User: What surface does this minibinder cover on its target, a bacterial Pleckstrin homology domain-containing protein from Streptosporangiaceae?

Target: MFQVEIRDGMLVLRHEPWTRLLVGRARTSVPLAAIREVRLVPAPLAEARGLRRGLVVSGFLKVGVWTGLDGVKRLICARRAPGVRIILHRRITGIDELVLSVGDAERLRARIAGVSA

Starting binder: GKEELKAILKKFVASKGMTYEGDHGYQTAIVPDEEDEEDEDATEEVEVFIGSAKDKNGKTRAFMVAENKVYPFNEADSKDMVKALKAQ

Backbone model:
Amino acid sequence: MFQVEIRDGMLVLRHEPWTRLLVGRARTSVPLAAIREVRLVPAPLAEARGLRRGLVVSGFLKVGVWTGLDGVKRLICARRAPGVRIILHRRITGIDELVLSVGDAERLRARIAGVSA
Amino acid sequence: GKEELKAILKKFVASKGMTYEGDHGYQTAIVPDEEDEEDEDATEEVEVFIGSAKDKNGKTRAFMVAENKVYPFNEADSKDMVKALKAQ
């Protein structure tokens, strides 16, 4: 789905080729300074609310951007695996949240918390 | 349609020496229109077909077909995809 890198003050998601079609970019990069909070999410698939721009495979996969009725935009790369919800400064990034299934969510959260200002 | 995308996948996996295994999904996705970068809100509808094949070693690989292109899933995603469909 994606690879996560933290370098040079940036959180970088490098999208797999199939995900790039759905997200519309090869990478999603946000400044660590634009991260407000990182929360653990047991069920990232359940975080998709509102208008979908992407792909849903029922019960398995959600990849794309969801816009809630409250206007919250979420970039979601989710599977049946636990993950993180990364709360962002909308004005800096253009996106309110990243919702990601990851293999070790606590480790990723700790990495972001350890380097975030 | 579905049968056209499935035929593309069957031809692709055969050319790689793989044996087509099973259908996993067909749907319409709404994706960003990258050719219209000045309009960030521009979108288009794309038909997506998902299927699997076995390689010469008997390992299952999953593929997405969209816009007449075949996109392989990596090994981990292929495993998860096939597992989810066996649970149907």

Expert: It covers a largely hydrophobic surface, including the target's helical residues W18, L22 and V23 and its strand residues L55 and F60, with R53 and R79 adding positive charge. The binder's first strand pairs with the target backbone at G54. All structures here are modelled, and every verdict on binding is predicted from them rather than measured.

User: With the starting binder as the baseline, what does V31I do?

Expert: It is predicted to be harmless, with no gain, so the baseline stays. In the binder's first strand, valine rests against target L22. The longer isoleucine also reaches L21, but binder P32 loses its contacts with target V23 and G24, which may cancel the benefit.

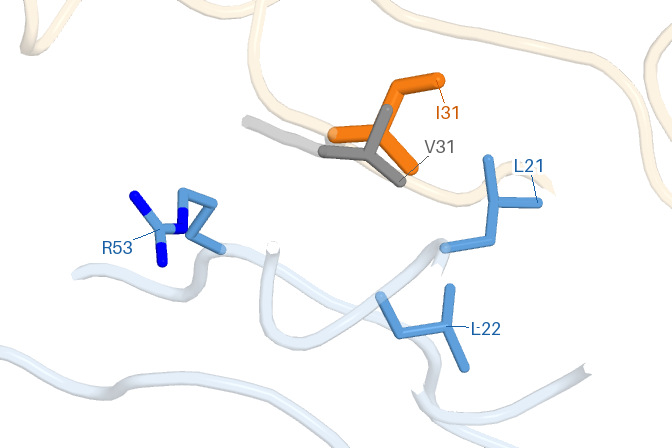
V31I near target L21, L22 and R53, with the old side chain gray, the new one orange and target residues blue. Each close-up shows one of several predicted models, with close polar atoms joined by dashes; only those that persist from model to model count as bonds in the text.

User: What about P72V?

Expert: Predicted binding is about the same, and proline stays. This fourth-strand residue only grazes target W18, and valine finds no lasting contact, so the position seems to contribute little directly.

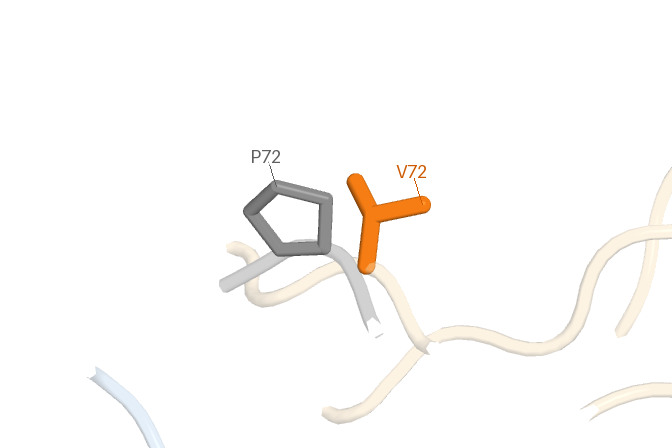
P72V, with no target residue close enough to be drawn.

User: How does N74D fare?

Expert: It gives a better predicted binder and becomes the baseline. The loop asparagine brushes target M1 and E16, whereas aspartate has no steady partner. Elsewhere, binder E67 gains contact with target L21. The local contacts do not explain why the added negative charge helps.

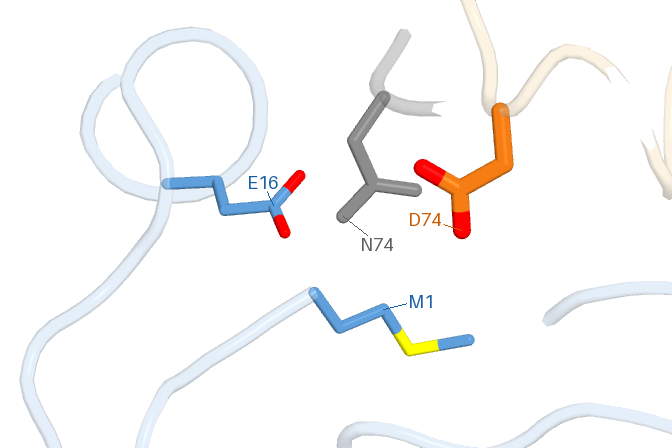
N74D beside target M1 and E16.

User: And A29V?

Expert: The result is a far better predicted binder, so V29 joins D74 in the baseline. Alanine in the first strand hardly reaches target G54, while valine sits against both G54 and L55. Its branched, nonpolar side chain probably fills space that alanine leaves empty.

The strand's other contacts shift too. Binder I30 moves its backbone hydrogen bond from target G54 to R53 and leans on R52, while binder Q27 trades contact with target L55 for a hydrogen bond to R53. Binder V31 loses target L22.

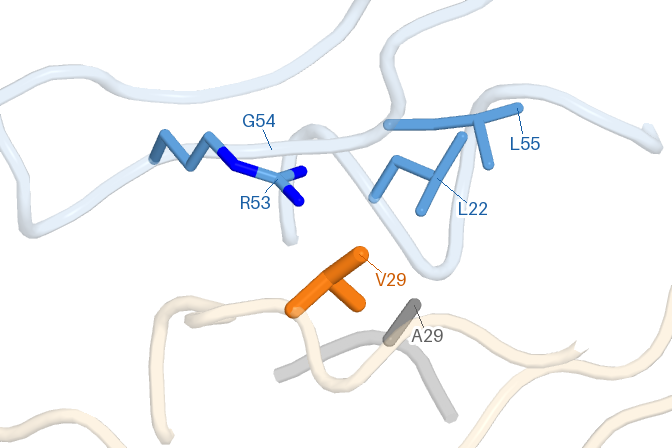
A29V among target L22, R53, G54 and L55.

User: What happens with D74N on this baseline?

Expert: Restoring asparagine is predicted to be harmful, so D74 stays. Aspartate now lies near the like charge of target E16, and asparagine makes no steady contact, so local electrostatics would suggest the opposite result. The cost may lie elsewhere, as binder Q27 loses its bond to target R53 and binder I30 leaves target R52.

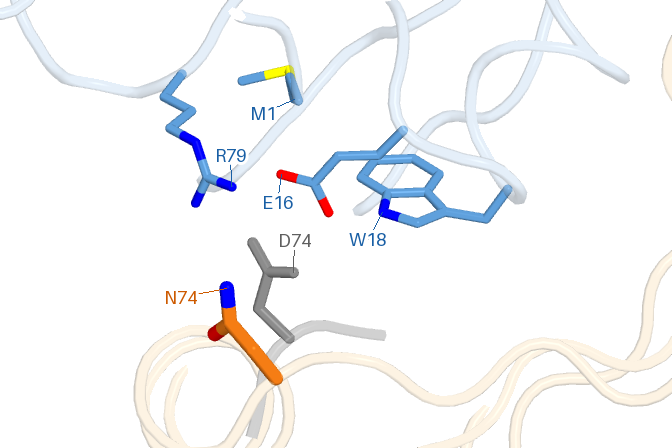
D74N with target M1, E16, W18 and R79.

User: What does M81R do?

Expert: It makes a far poorer predicted binder and is dropped. From the second helix, methionine touches target V57 and F60, while arginine keeps only V57. A charged group probably suits this nonpolar patch badly. Binder I30's backbone bond also slips from target R53 back to G54.

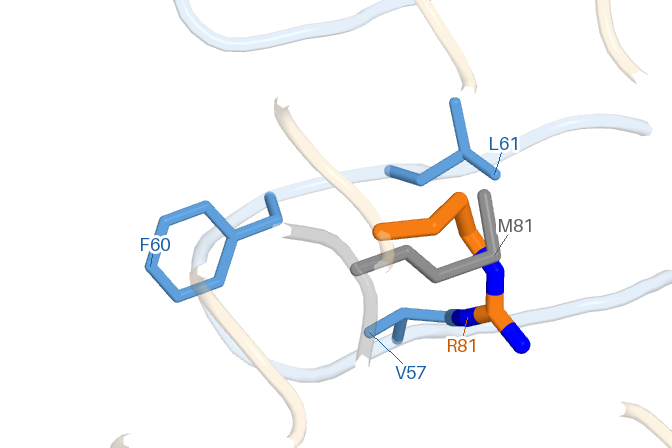
M81R beside target V57, F60 and L61.

User: How about G25L?

Expert: The prediction hardly moves, and the baseline keeps glycine. Leucine gives this first-strand position a contact with target V57 that glycine lacks, and binder I50 meets target L55. However, binder Q27, I30 and T43 lose interactions with target R52 or R53, possibly offsetting those gains.

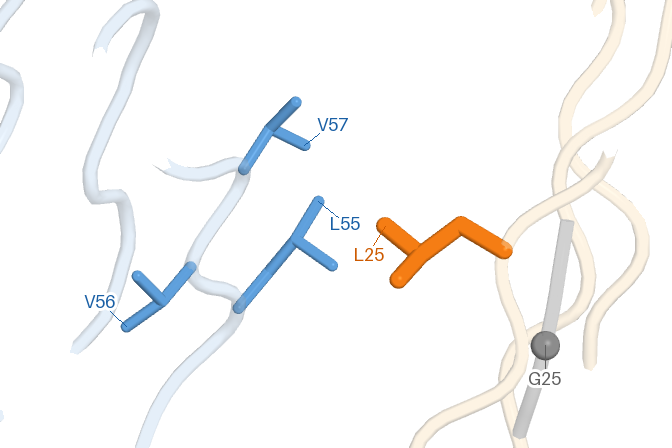
G25L alongside target L55, V56 and V57.

User: And P32I?

Expert: This substitution is predicted to be very harmful, so proline remains. In the first strand, proline nestles against target V23, G24 and V65, but isoleucine retains only V65. Binder I30's backbone bond again returns to target G54. The compact ring likely supplies a shape and backbone constraint that hydrophobicity alone cannot replace.

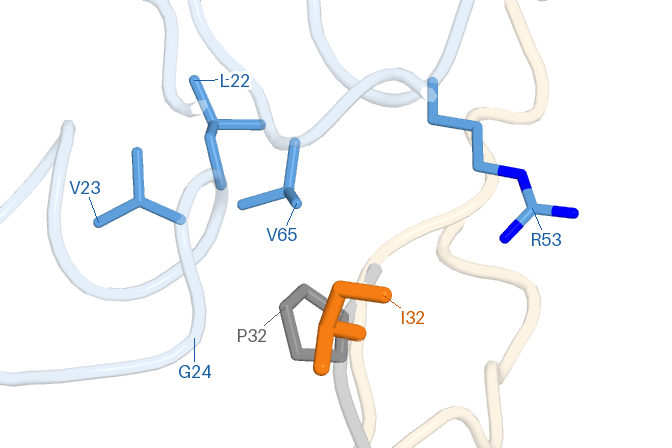
P32I among target L22, V23, G24, R53 and V65.

User: What comes of D77S?

Expert: It is a poorer predicted binder, and D77 stays. Aspartate in the second helix contacts target F60 and forms a salt bridge with R79. Serine only skims target M1, W18, L61 and R79. Being shorter and neutral, it probably cannot engage this mixed polar and aromatic site as fully.

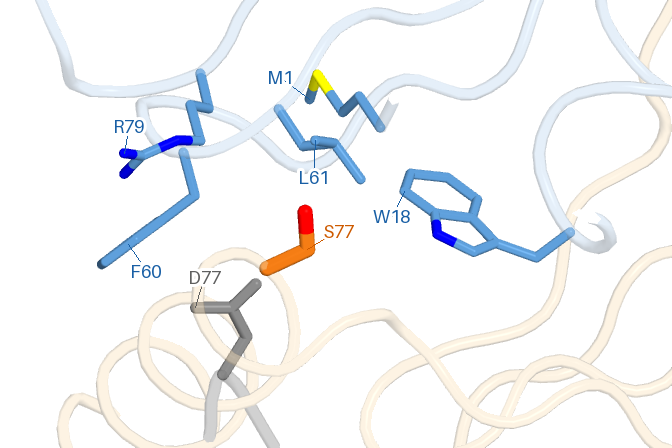
D77S near target M1, W18, F60, L61 and R79.

User: What about G25L+F73M?

Expert: The pair is predicted to be helpful, and both enter the baseline. Binder L25 again reaches target V57. At binder loop position 73, phenylalanine touches target W18 and L55, whereas methionine touches only W18. Binder I50 takes up target L55, and binder V31 gains target L21 and L22, although binder D77 loses its salt bridge to target R79.

Since G25L alone makes no clear difference on the same baseline, F73M appears to tip the balance, at least alongside L25. Its flexible side chain may let neighbouring residues settle better.

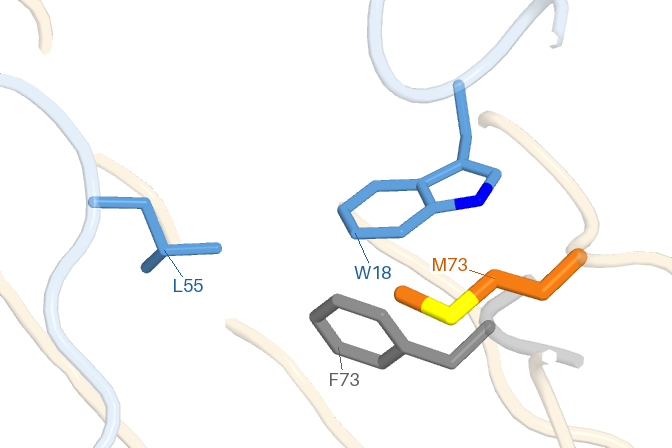
F73M beside target W18 and L55.

User: How does M81I compare?

Expert: It is an equally good predicted binder, near enough, so methionine stays. Methionine now contacts target V57, and isoleucine contacts L61 instead. Set beside the arginine trial, this suggests that nonpolar character matters more here than exact shape.

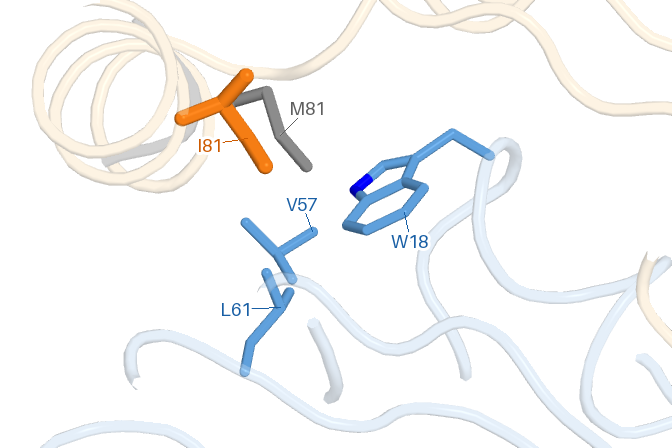
M81I with target W18, V57 and L61.

User: And E34D+D74R?

Expert: Together they are predicted to be harmless, leaving the baseline as it is. Shortening binder loop residue 34 weakens its contact with target G24. Arginine at binder position 74 replaces the like-charge pairing with a salt bridge to target E16. The effects may cancel, or both may be small, since exposed salt bridges compete with water.

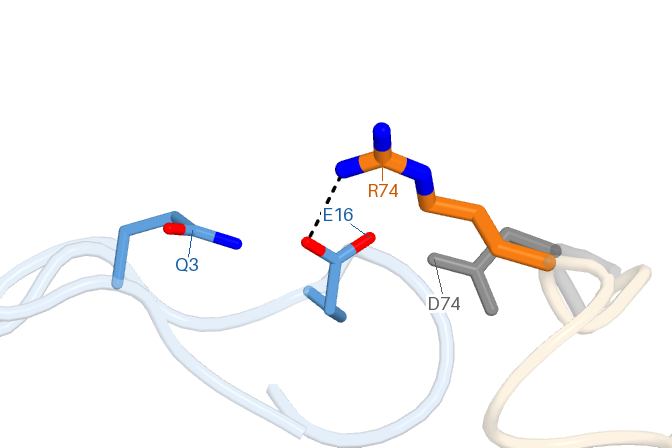
D74R near target Q3 and E16.

User: What does E34R+D41S do?

Expert: Predicted binding stays level, and neither is kept. Arginine touches target G24 as glutamate does, despite the reversed charge. Serine gives up the salt bridges from binder loop residue D41 to target K73 and R90. Those bridges seem dispensable, unless the arginine compensates for them.

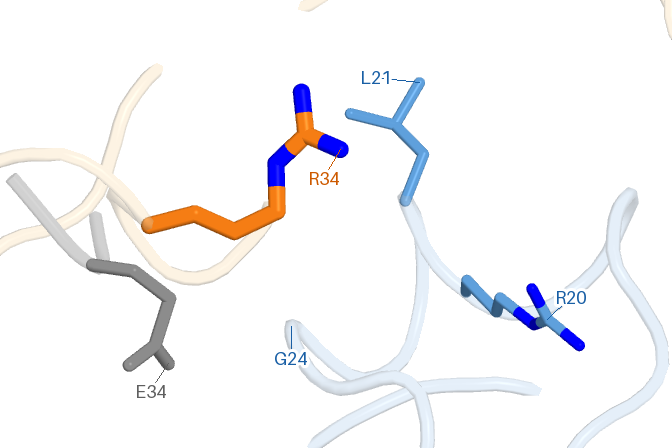
E34R beside target R20, L21 and G24.

User: How does Q27F+T43L fare?

Expert: This trial yields a poorer predicted binder and is set aside. Binder Q27 hydrogen-bonds to the backbone of target V56, while phenylalanine cannot and lies against L55 instead. In the second strand, threonine grazes target R52, whereas leucine contacts R53. Binder I30's backbone bond moves to target G54. Losing the glutamine's bond is a plausible cost, but neither substitution is tested alone.

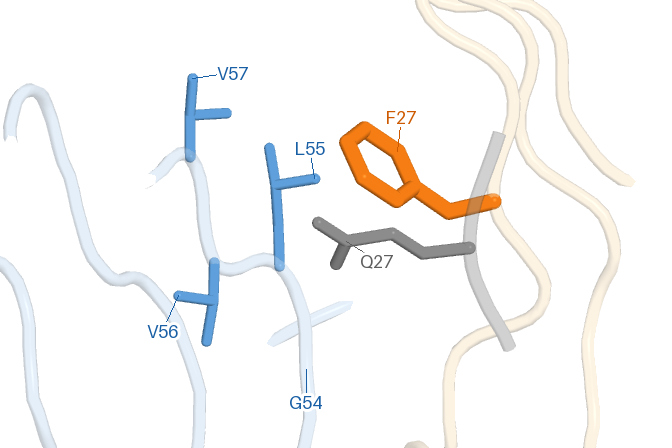
Q27F alongside target G54, L55, V56 and V57.

User: What about P32S+D77W?

Expert: The combination is predicted to be harmful, so the baseline holds. Serine exchanges proline's contacts with target V23, G24 and V65 for a hydrogen bond to R53. Binder D77 now hydrogen-bonds to target W18 and the M1 backbone. Tryptophan loses both bonds, though it spreads across target M1, W18, F60, L61 and R79. Either substitution could be responsible, as both positions are sensitive in earlier trials.

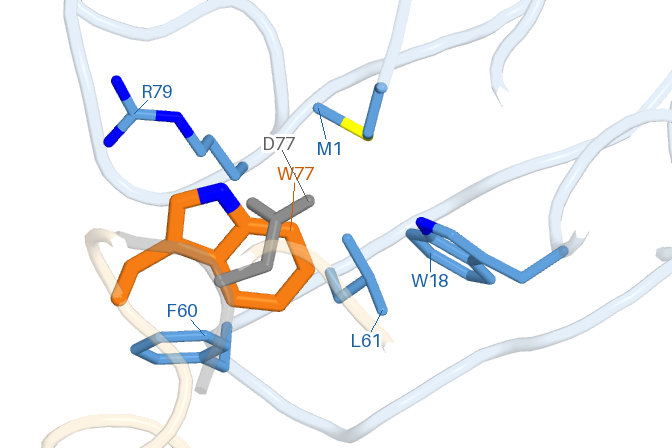
D77W near target M1, W18, F60, L61 and R79, with the old binder laid onto the new pose.

User: And E67R+Y71F?

Expert: There is little predicted difference, and neither is carried forward. Binder loop residue 67 touches target L21 with either charge, probably through the nonpolar stem of its side chain. In the fourth strand, phenylalanine meets target W18 just as tyrosine does, suggesting that the hydroxyl adds little.

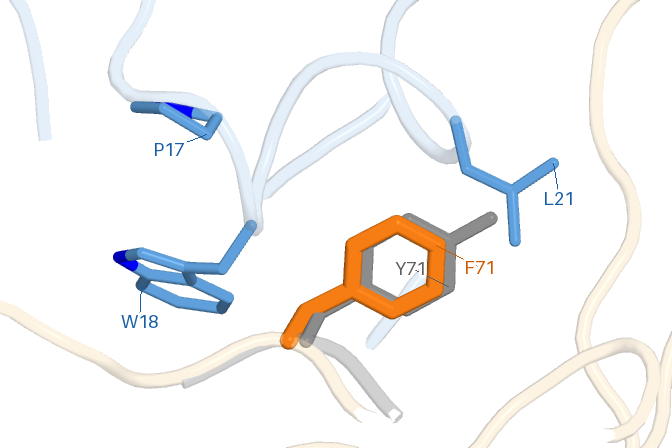
Y71F beside target P17, W18 and L21.

User: What happens with V31M+T43Q?

Expert: It is a poorer predicted binder, so both are dropped. Methionine touches target L21 and L22 just as valine does, while glutamine loses threonine's faint contact with target R52. These contacts explain little. Both substitutions remove beta-branched residues, which favor strands, so the cost might be structural.

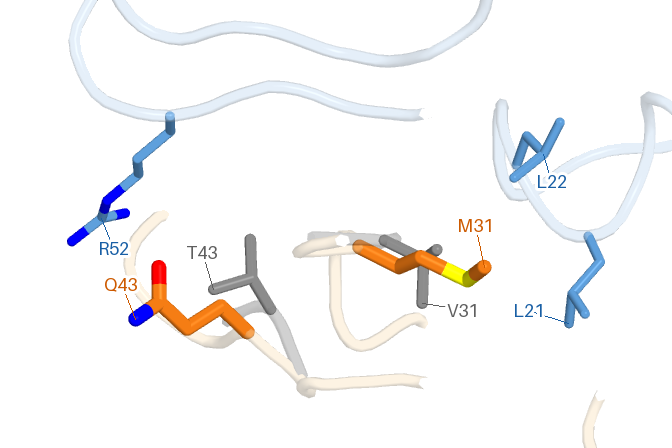
V31M+T43Q with target L21, L22 and R52.

User: Which design is best overall?

Expert: The one carrying G25L+A29V+F73M+N74D, a far better predicted binder than the start, with a confidently modelled interface.

Its sequence: GKEELKAILKKFVASKGMTYEGDHLYQTVIVPDEEDEEDEDATEEVEVFIGSAKDKNGKTRAFMVAENKVYPMDEADSKDMVKALKAQ

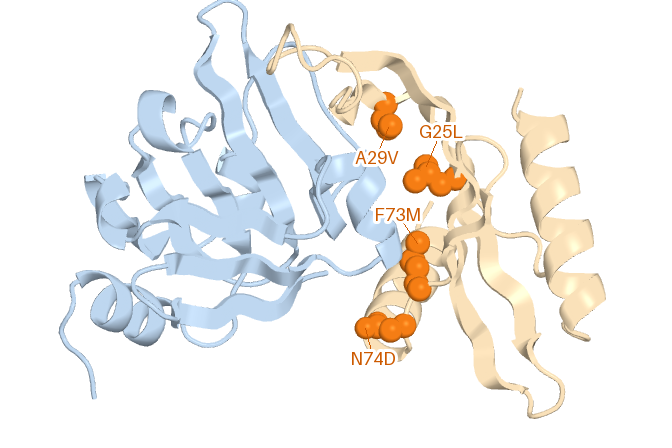
The whole final complex, with the target pale blue, the binder pale orange and side chains that differ from the start as orange spheres.

User: What does this target want from a binder?

Expert: The predictions favor a first strand that pairs with the target backbone at R53 and fits closely around it. The clearest preferences are valine at binder position 29, against target G54 and L55, and proline at 32, against target V23, G24 and V65. Keeping binder Q27, V31 and T43 is also favored, though that evidence comes mainly from paired substitutions.

Around that strand, the models favor nonpolar cover: binder M73 and an aromatic ring at 71 on target W18, with binder L25 and methionine or isoleucine at 81 near target V57 and L61. Aspartate is preferred to serine at binder position 77, and to asparagine at 74. Charge changes at binder loop positions 34, 41 and 67 appear tolerated in the pairs tried.

The predictions argue against arginine at binder position 81, replacing P32, or assuming that a bigger side chain or an extra salt bridge must help.